# Designing an antibody Fv against an Xre/MbcA/ParS-like antitoxin

The target is an antitoxin Xre/MbcA/ParS-like toxin-binding domain-containing protein from Alphaproteobacteria, or possibly one domain of it.

Target sequence: MAKTQSGDLAKEDILTRIETWAGGEAEALHWYRSCPIPAFDGRTAEALVKAGQSSAIWDYLDNLDRGACS

Starting Fv, with heavy (HC) and light (LC) chains each numbered sequentially: VH: EVQLQQSGPELVKPGASVKMSCKASGYTFTRYAMHWVKQKPGQGLEWIGFIGPGTGYTKYNEKFKGKATLTSDKSSSTAYMELSSLTSKDSAVYYCARLRSLRTPDSYWGQGTTLTVSS VL: DVLMTQTPLSLPVSLGDQASISCRSSQSLDDDDGGDYLEWYLQKPGQSPKLLIYKASNRASGVPDRFSGSGSGTDFTLKISRVEAEDLGVYYCFQNLYSQKTFGGGTKLEIK

Modelled complex:
Amino acid sequence: MAKTQSGDLAKEDILTRIETWAGGEAEALHWYRSCPIPAFDGRTAEALVKAGQSSAIWDYLDNLDRGACS
Amino acid sequence: EVQLQQSGPELVKPGASVKMSCKASGYTFTRYAMHWVKQKPGQGLEWIGFIGPGTGYTKYNEKFKGKATLTSDKSSSTAYMELSSLTSKDSAVYYCARLRSLRTPDSYWGQGTTLTVSS
Amino acid sequence: DVLMTQTPLSLPVSLGDQASISCRSSQSLDDDDGGDYLEWYLQKPGQSPKLLIYKASNRASGVPDRFSGSGSGTDFTLKISRVEAEDLGVYYCFQNLYSQKTFGGGTKLEIK
């Protein structure tokens, strides 16, 4: 884990999960960073991870038909 | 070790459908997208689409919409591709592949399934 | 769709030669956050494709350092510093930035 920023493991896990419906790293990064999630008052997955709410985004991803932003 | 084992060669008549399989082992099947790629004899590679096996979500190359249908069975760790309304233009080797992701910077490909469509 | 144009189509070499293969995309493959989403694959005779290079310049696991990738945006190059017999086959570039994934047409590296 040398040279990784704090939270990089949670970020990578979430992004790998997103890739299964986004189709690639770039699409997953776009959603992670830029797609507002209505269930979280328009916050992005990145914002949730940075706020220490990784478990909330995991639960969201587990229970969601995929959102509008891809 | 990661392995993708594809079903054997198919010889079919024009107008028929065929369903080929790709059995994954050595990793958690639902964690990674499964891609499909076409290669006509002596020609290059053409991306068909992918399936996310956990959700069943699919995305297709526009060229293959209506031609290819991607499905999967989580309980057997197997991805499927069905090709419909076959013509001689569909004769090719078809690969399943787990392409590079953030977690794994390598790709893993099946051995290919040869489809021959003949009158 | 993003058109991926490879040159040359065929590259005859002698063993030990340096080889250079070009890939040009019709749209930029640079994602400001992720870098250039350009991959190189080798398909040896009778085998499935194998990843050589990802994100334009990173070697995949087990790929010898005689392979190097360079370029950005729309112009990319794969170089082989000293060609060996095991390097023969068809090389493909592949873009994985846009949702409609596209391969280049291929470059066949073969003995002169």

Nothing here was measured; both the structures and the effects on binding are computed predictions.

## Around target Trp21 and Glu25

The first variant changes HC Tyr57, which rests against target Trp21, to Asn. What follows is a predicted gain in binding, making this the best design so far. The Asn hydrogen-bonds to the Trp21 backbone, which may suit this spot better than ring packing. HC Thr55 also settles against Trp21 and LC Asp31 pairs with target Arg33, while HC Tyr32 leaves target Thr16.

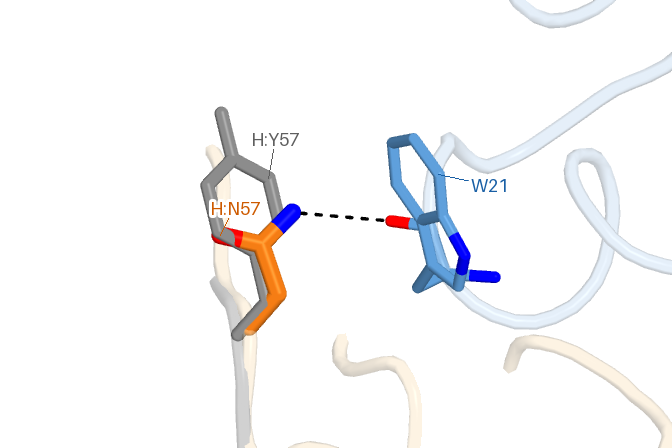
HC Tyr57 to Asn beside target Trp21, with the old binder overlaid on the new pose, the old side chain gray, the new one orange and the target blue. Here and below, any dashes link polar atoms that lie close in one sampled model; the description keeps to bonds found in a majority of the models.

Next come LC Lys55 to Tyr and LC Tyr98 to Arg. The Lys forms a salt bridge with target Glu25, and the old Tyr grazes target Glu27. With both substitutions, the binder is expected to attach less firmly, so neither stays. LC Arg98 remains peripheral, while LC Tyr55 hydrogen-bonds to Glu25, probably a poor trade for a charge pair.

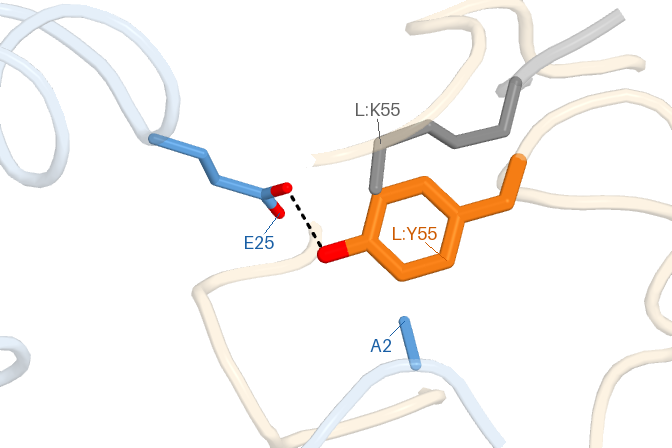
LC Lys55 to Tyr, with target Ala2 and Glu25.

HC Arg31 to Ser is paired with LC Tyr37 to Phe. The Arg brushes target Thr20; the Tyr lies against target Glu25 and Ala26 and hydrogen-bonds to Glu25. Modelled binding improves on the best design so far, and both are kept. HC Ser31 still only brushes Thr20, while LC Phe37 gives up the hydrogen bond but extends its packing to target Leu29. LC Asp33 also gains a salt bridge to target Lys11. Nonpolar contact may matter more than the hydroxyl, though either substitution could be responsible.

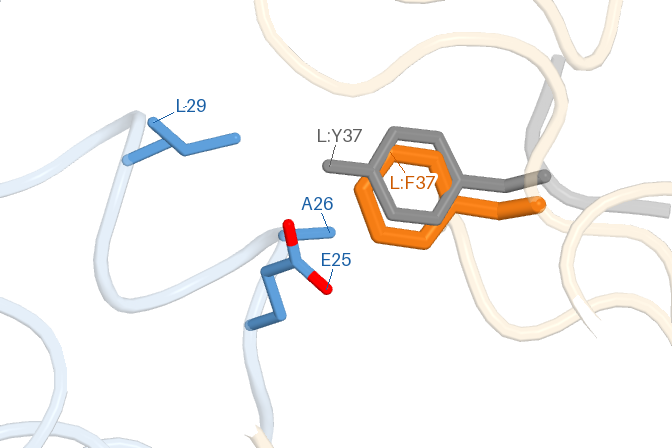
LC Tyr37 to Phe, with target Glu25, Ala26 and Leu29.

## The heavy-chain loops along target Leu15 to Gly23

HC Phe50, which covers target Ala22 and Gly23, goes to Leu, and HC Ser101, just reaching target Glu19, goes to Asn. The computed verdict is strongly unfavorable. HC Asn101 now packs against Glu19, but HC Leu50 hardly reaches Gly23 and HC Asn57 loses its hydrogen bond. Glycine leaves the backbone exposed, and a flat ring plausibly covers it better than a branched chain.

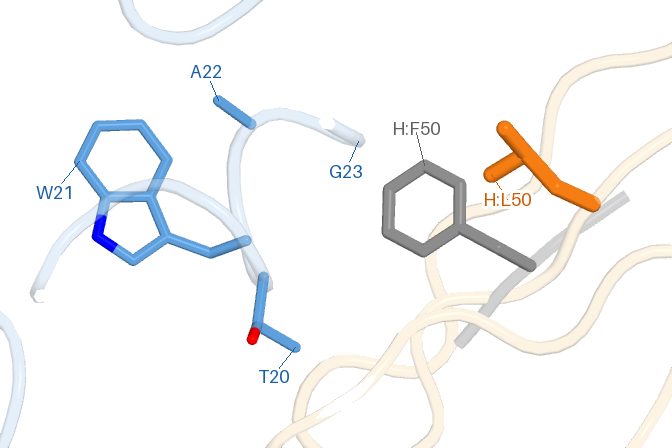
HC Phe50 to Leu, with target Thr20, Trp21, Ala22 and Gly23.

Another variant takes HC Phe50 to Val, removing the same ring, and HC Leu102 to Ala. The Leu contacts target Leu15, Glu19 and Glu25, and its backbone hydrogen-bonds to Glu19. The result is a large predicted loss of binding. HC Val50 keeps only Gly23. HC Ala102 retains the hydrogen bond but trades packing against Glu19 for target Glu12, and HC Arg103 gains polar contacts with target Asp13 and Thr16. These apparently cannot offset the lost hydrophobic bulk.

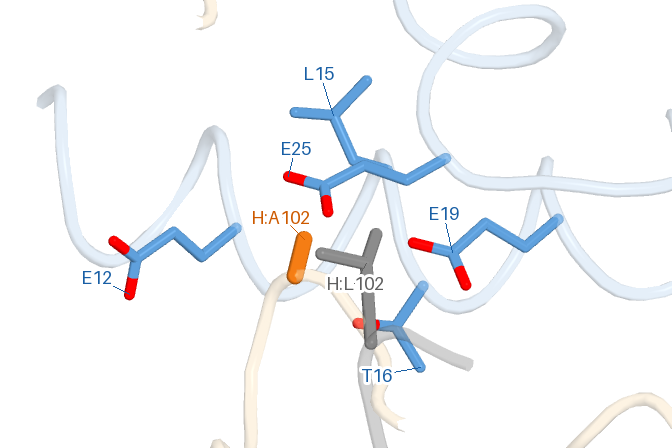
HC Leu102 to Ala, with target Glu12, Leu15, Thr16, Glu19 and Glu25.

Now take HC Tyr32 to Asp with HC Asn57 to Lys. The Tyr has no stable partner, while the Asn holds the target Trp21 backbone. This binder is predicted to attach less firmly. HC Lys57 merely skims target Trp21 and Ala22, and HC Asp32 sits near the negative charge of target Glu19. Repulsion and the missing hydrogen bond could both hurt, despite a new bond from HC Arg103 to the target Thr16 backbone.

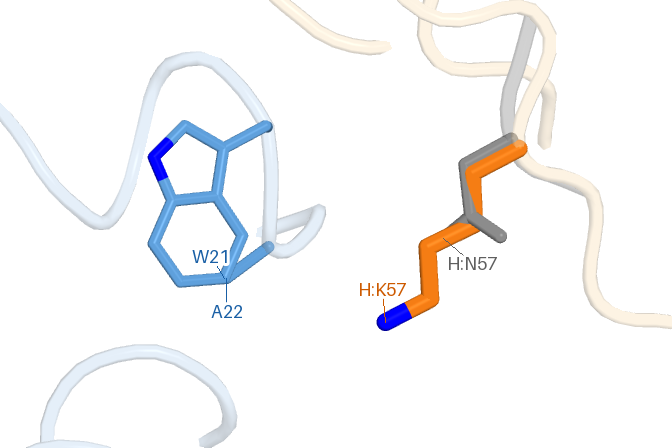
HC Asn57 to Lys near target Trp21 and Ala22, with the old binder overlaid on the new pose.

## Target Trp21, Ala26 and Glu27

HC Asn57 to Asp alters that same backbone partner, alongside LC Leu97 to Phe at the edge of target Ala26. Relative to the best design so far, computed binding is impaired. LC Phe97 stays marginal, and HC Asp57 scarcely touches target Trp21. Asp has the shape of Asn but no NH2 to donate to a backbone carbonyl, a likely explanation.

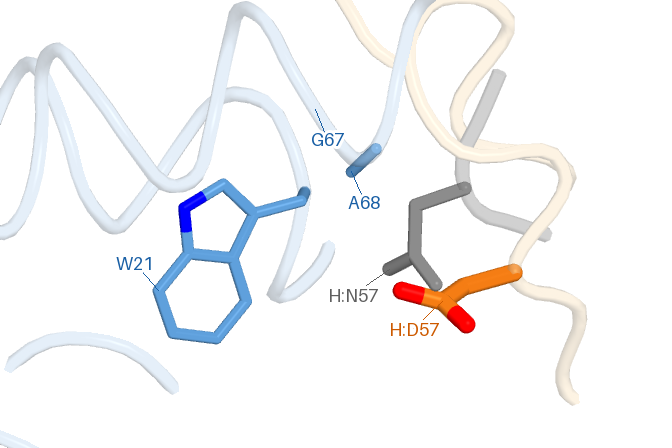
HC Asn57 to Asp, with target Trp21, Gly67 and Ala68.

HC Asn57 to Asp returns with HC Phe50 to Met, replacing side chains that engage target Trp21, Ala22 and Gly23. The prediction is unfavorable. HC Asp57 makes no lasting contact, while HC Met50 lies against target Gly23 and Glu27. The missing hydrogen bond may be enough to explain this, leaving the effect of Met unclear.

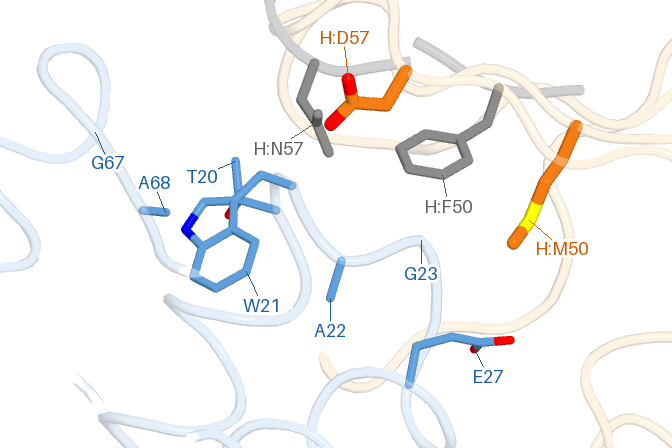
HC Phe50 to Met and HC Asn57 to Asp, with target Thr20 through Gly23 and Glu27.

LC Lys101, salt-bridged to target Glu27, is changed to Arg on its own. Weaker modelled binding follows. The Arg makes the same salt bridge, so the contacts do not explain the loss.

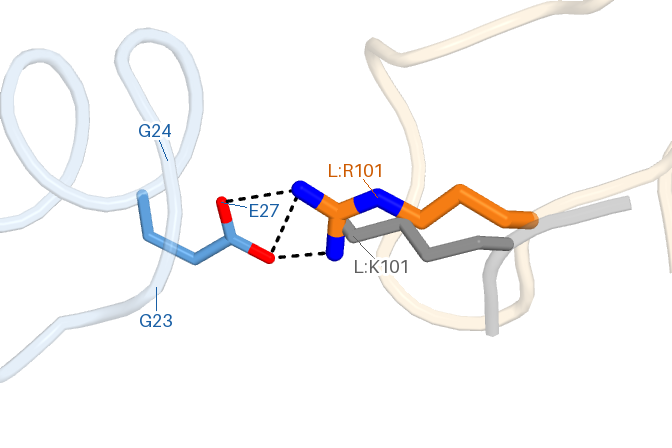
LC Lys101 to Arg, with target Gly23, Gly24 and Glu27.

## Around target Glu19 and Thr20

HC Leu102 to Asn puts a polar group where the Leu meets target Leu15, Glu19 and Glu25. The binder is expected to hold far less firmly. The backbone hydrogen bond to Glu19 survives, but only the Glu25 packing remains. Together with the Ala variant, this suggests a need for a sizeable hydrophobic side chain. Even glutamates offer nonpolar carbons to pack against.

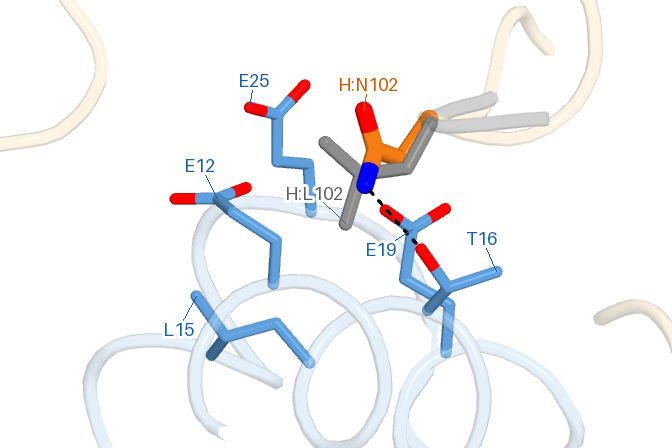
HC Leu102 to Asn, with target Glu12, Leu15, Thr16, Glu19 and Glu25.

HC Tyr32 to Phe and HC Gly54 to Glu replace residues without consistent target contacts. Predicted binding is essentially unchanged, and neither is kept. HC Phe32 still has no partner and HC Glu54 only grazes target Asp65, so both seem peripheral.

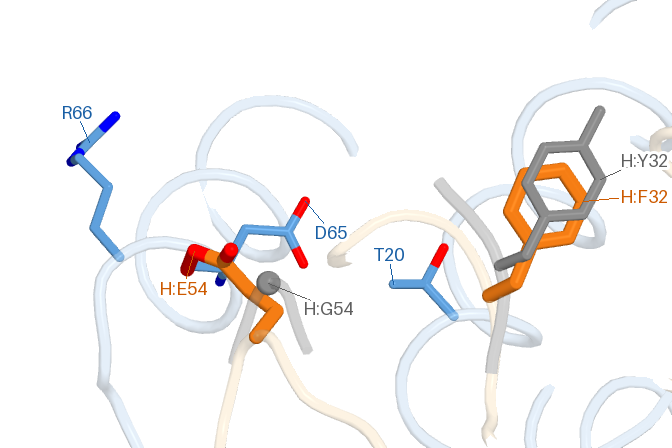
HC Gly54 to Glu and HC Tyr32 to Phe, with target Thr20, Asp65 and Arg66.

HC Gly52, in faint contact with target Thr20, goes to Val, while HC Leu102, against target Leu15, Glu19 and Glu25, goes to Ile. The computed verdict is favorable, and this becomes the best design so far. HC Val52 packs against target Trp21, and HC Ile102 preserves the contacts of Leu. HC Arg103 gains a Glu19 salt bridge and Thr20 packing, and HC Phe50 exchanges target Ala22 for Glu27. Covering Trp21 is a plausible benefit, but the substitutions are not tested separately.

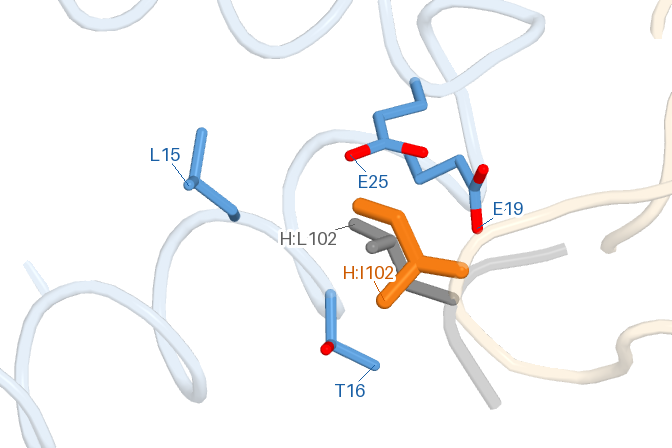
HC Leu102 to Ile, with target Leu15, Thr16, Glu19 and Glu25.

## From target Thr16 to Glu25

HC Arg103 to Ser comes with LC Lys55 to Leu. The Arg lies along target Thr16 and Thr20 and pairs with Glu19; the Lys pairs with target Glu25. A steep drop in predicted binding follows. Neither replacement holds a contact, HC Phe50 leaves target Glu27, and HC Asn57 loses its hydrogen bond. Removing positive charges from opposite this acidic surface is the likely cost.

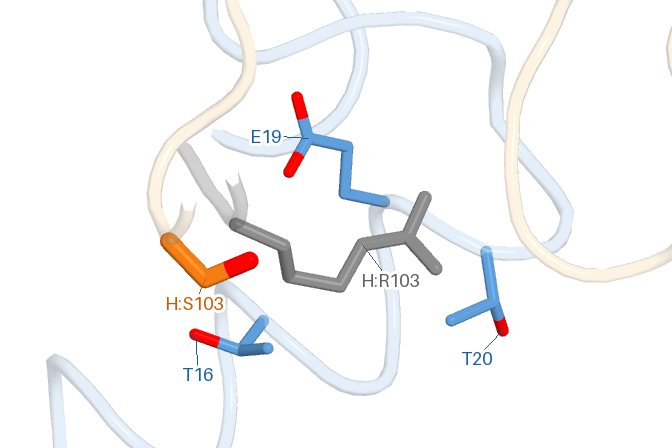
HC Arg103 to Ser, with target Thr16, Glu19 and Thr20.

HC Ala33, seated against target Gly23, goes to His, and HC Ser101, at the fringe of target Glu19, goes to Asn. The binder is predicted to attach much less firmly. No reliable pose emerges, so new contacts cannot be read. His may be too bulky, but HC Asn101 also appears in an earlier large loss and could contribute.

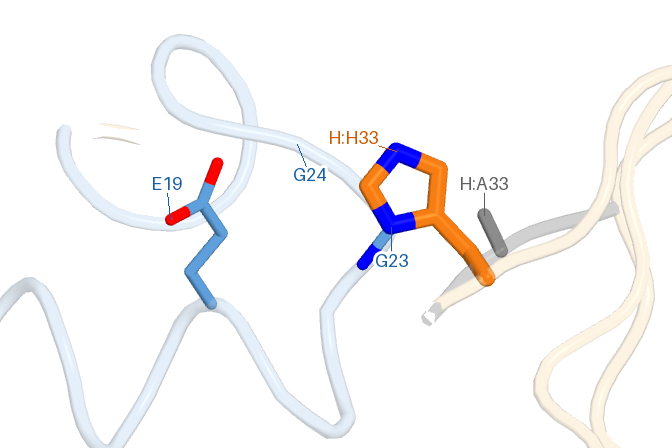
HC Ala33 to His, with target Glu19, Gly23 and Gly24.

HC Val52 to Glu and LC Lys55 to Asn replace partners of target Trp21 and Glu25, respectively. Against the best design so far, modelled binding is severely impaired. The pose is too uncertain to interpret, though putting a charge at a hydrophobic contact and removing a salt bridge could each be costly.

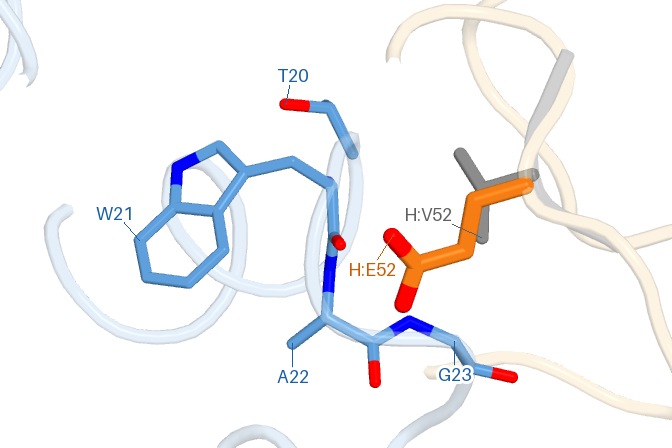
HC Val52 to Glu, with target Thr20, Trp21, Ala22 and Gly23.

## The whole interface

The overall best design carries HC Arg31 to Ser, HC Gly52 to Val, HC Tyr57 to Asn, HC Leu102 to Ile and LC Tyr37 to Phe. Its predicted binding is far better than that of the starting Fv, with moderate confidence in the interface.

Its sequence: VH: EVQLQQSGPELVKPGASVKMSCKASGYTFTSYAMHWVKQKPGQGLEWIGFIVPGTGNTKYNEKFKGKATLTSDKSSSTAYMELSSLTSKDSAVYYCARLRSIRTPDSYWGQGTTLTVSS VL: DVLMTQTPLSLPVSLGDQASISCRSSQSLDDDDGGDFLEWYLQKPGQSPKLLIYKASNRASGVPDRFSGSGSGTDFTLKISRVEAEDLGVYYCFQNLYSQKTFGGGTKLEIK

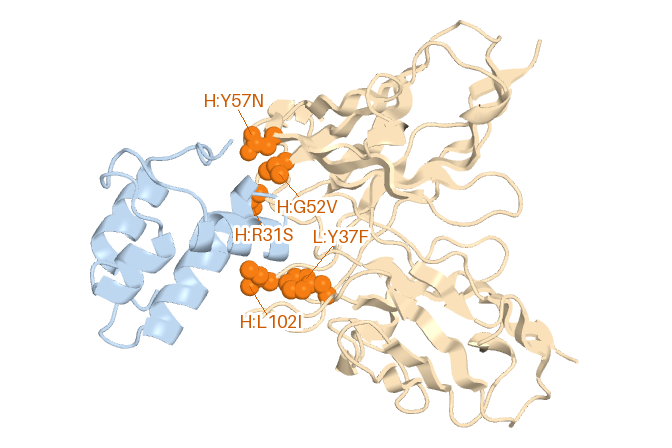
The final complex, with the target pale blue, the binder pale orange and substituted side chains as orange spheres.

The predictions favor complementary charges: HC Arg100 and LC Lys55 at target Glu25, HC Arg103 at target Glu19, and LC Lys101, in preference to Arg, at target Glu27. LC Asp31 and LC Asp33 face the target's basic Lys11 and Arg33 patch.

They also favor a substantial aliphatic residue at HC 102 and Asn at HC 57 to bond with the target Trp21 backbone, both supported by single substitutions. Paired substitutions point less firmly to HC Val52 against Trp21, HC Phe50 and a small HC Ala33 over target Gly23, and LC Phe37 beside target Ala26 and Leu29.

The predictions argue against shrinking HC 102 or making it polar, swapping the HC 50 ring for a branched chain, removing the charges at LC 55 or HC 103, and placing an acidic side chain near target Glu19.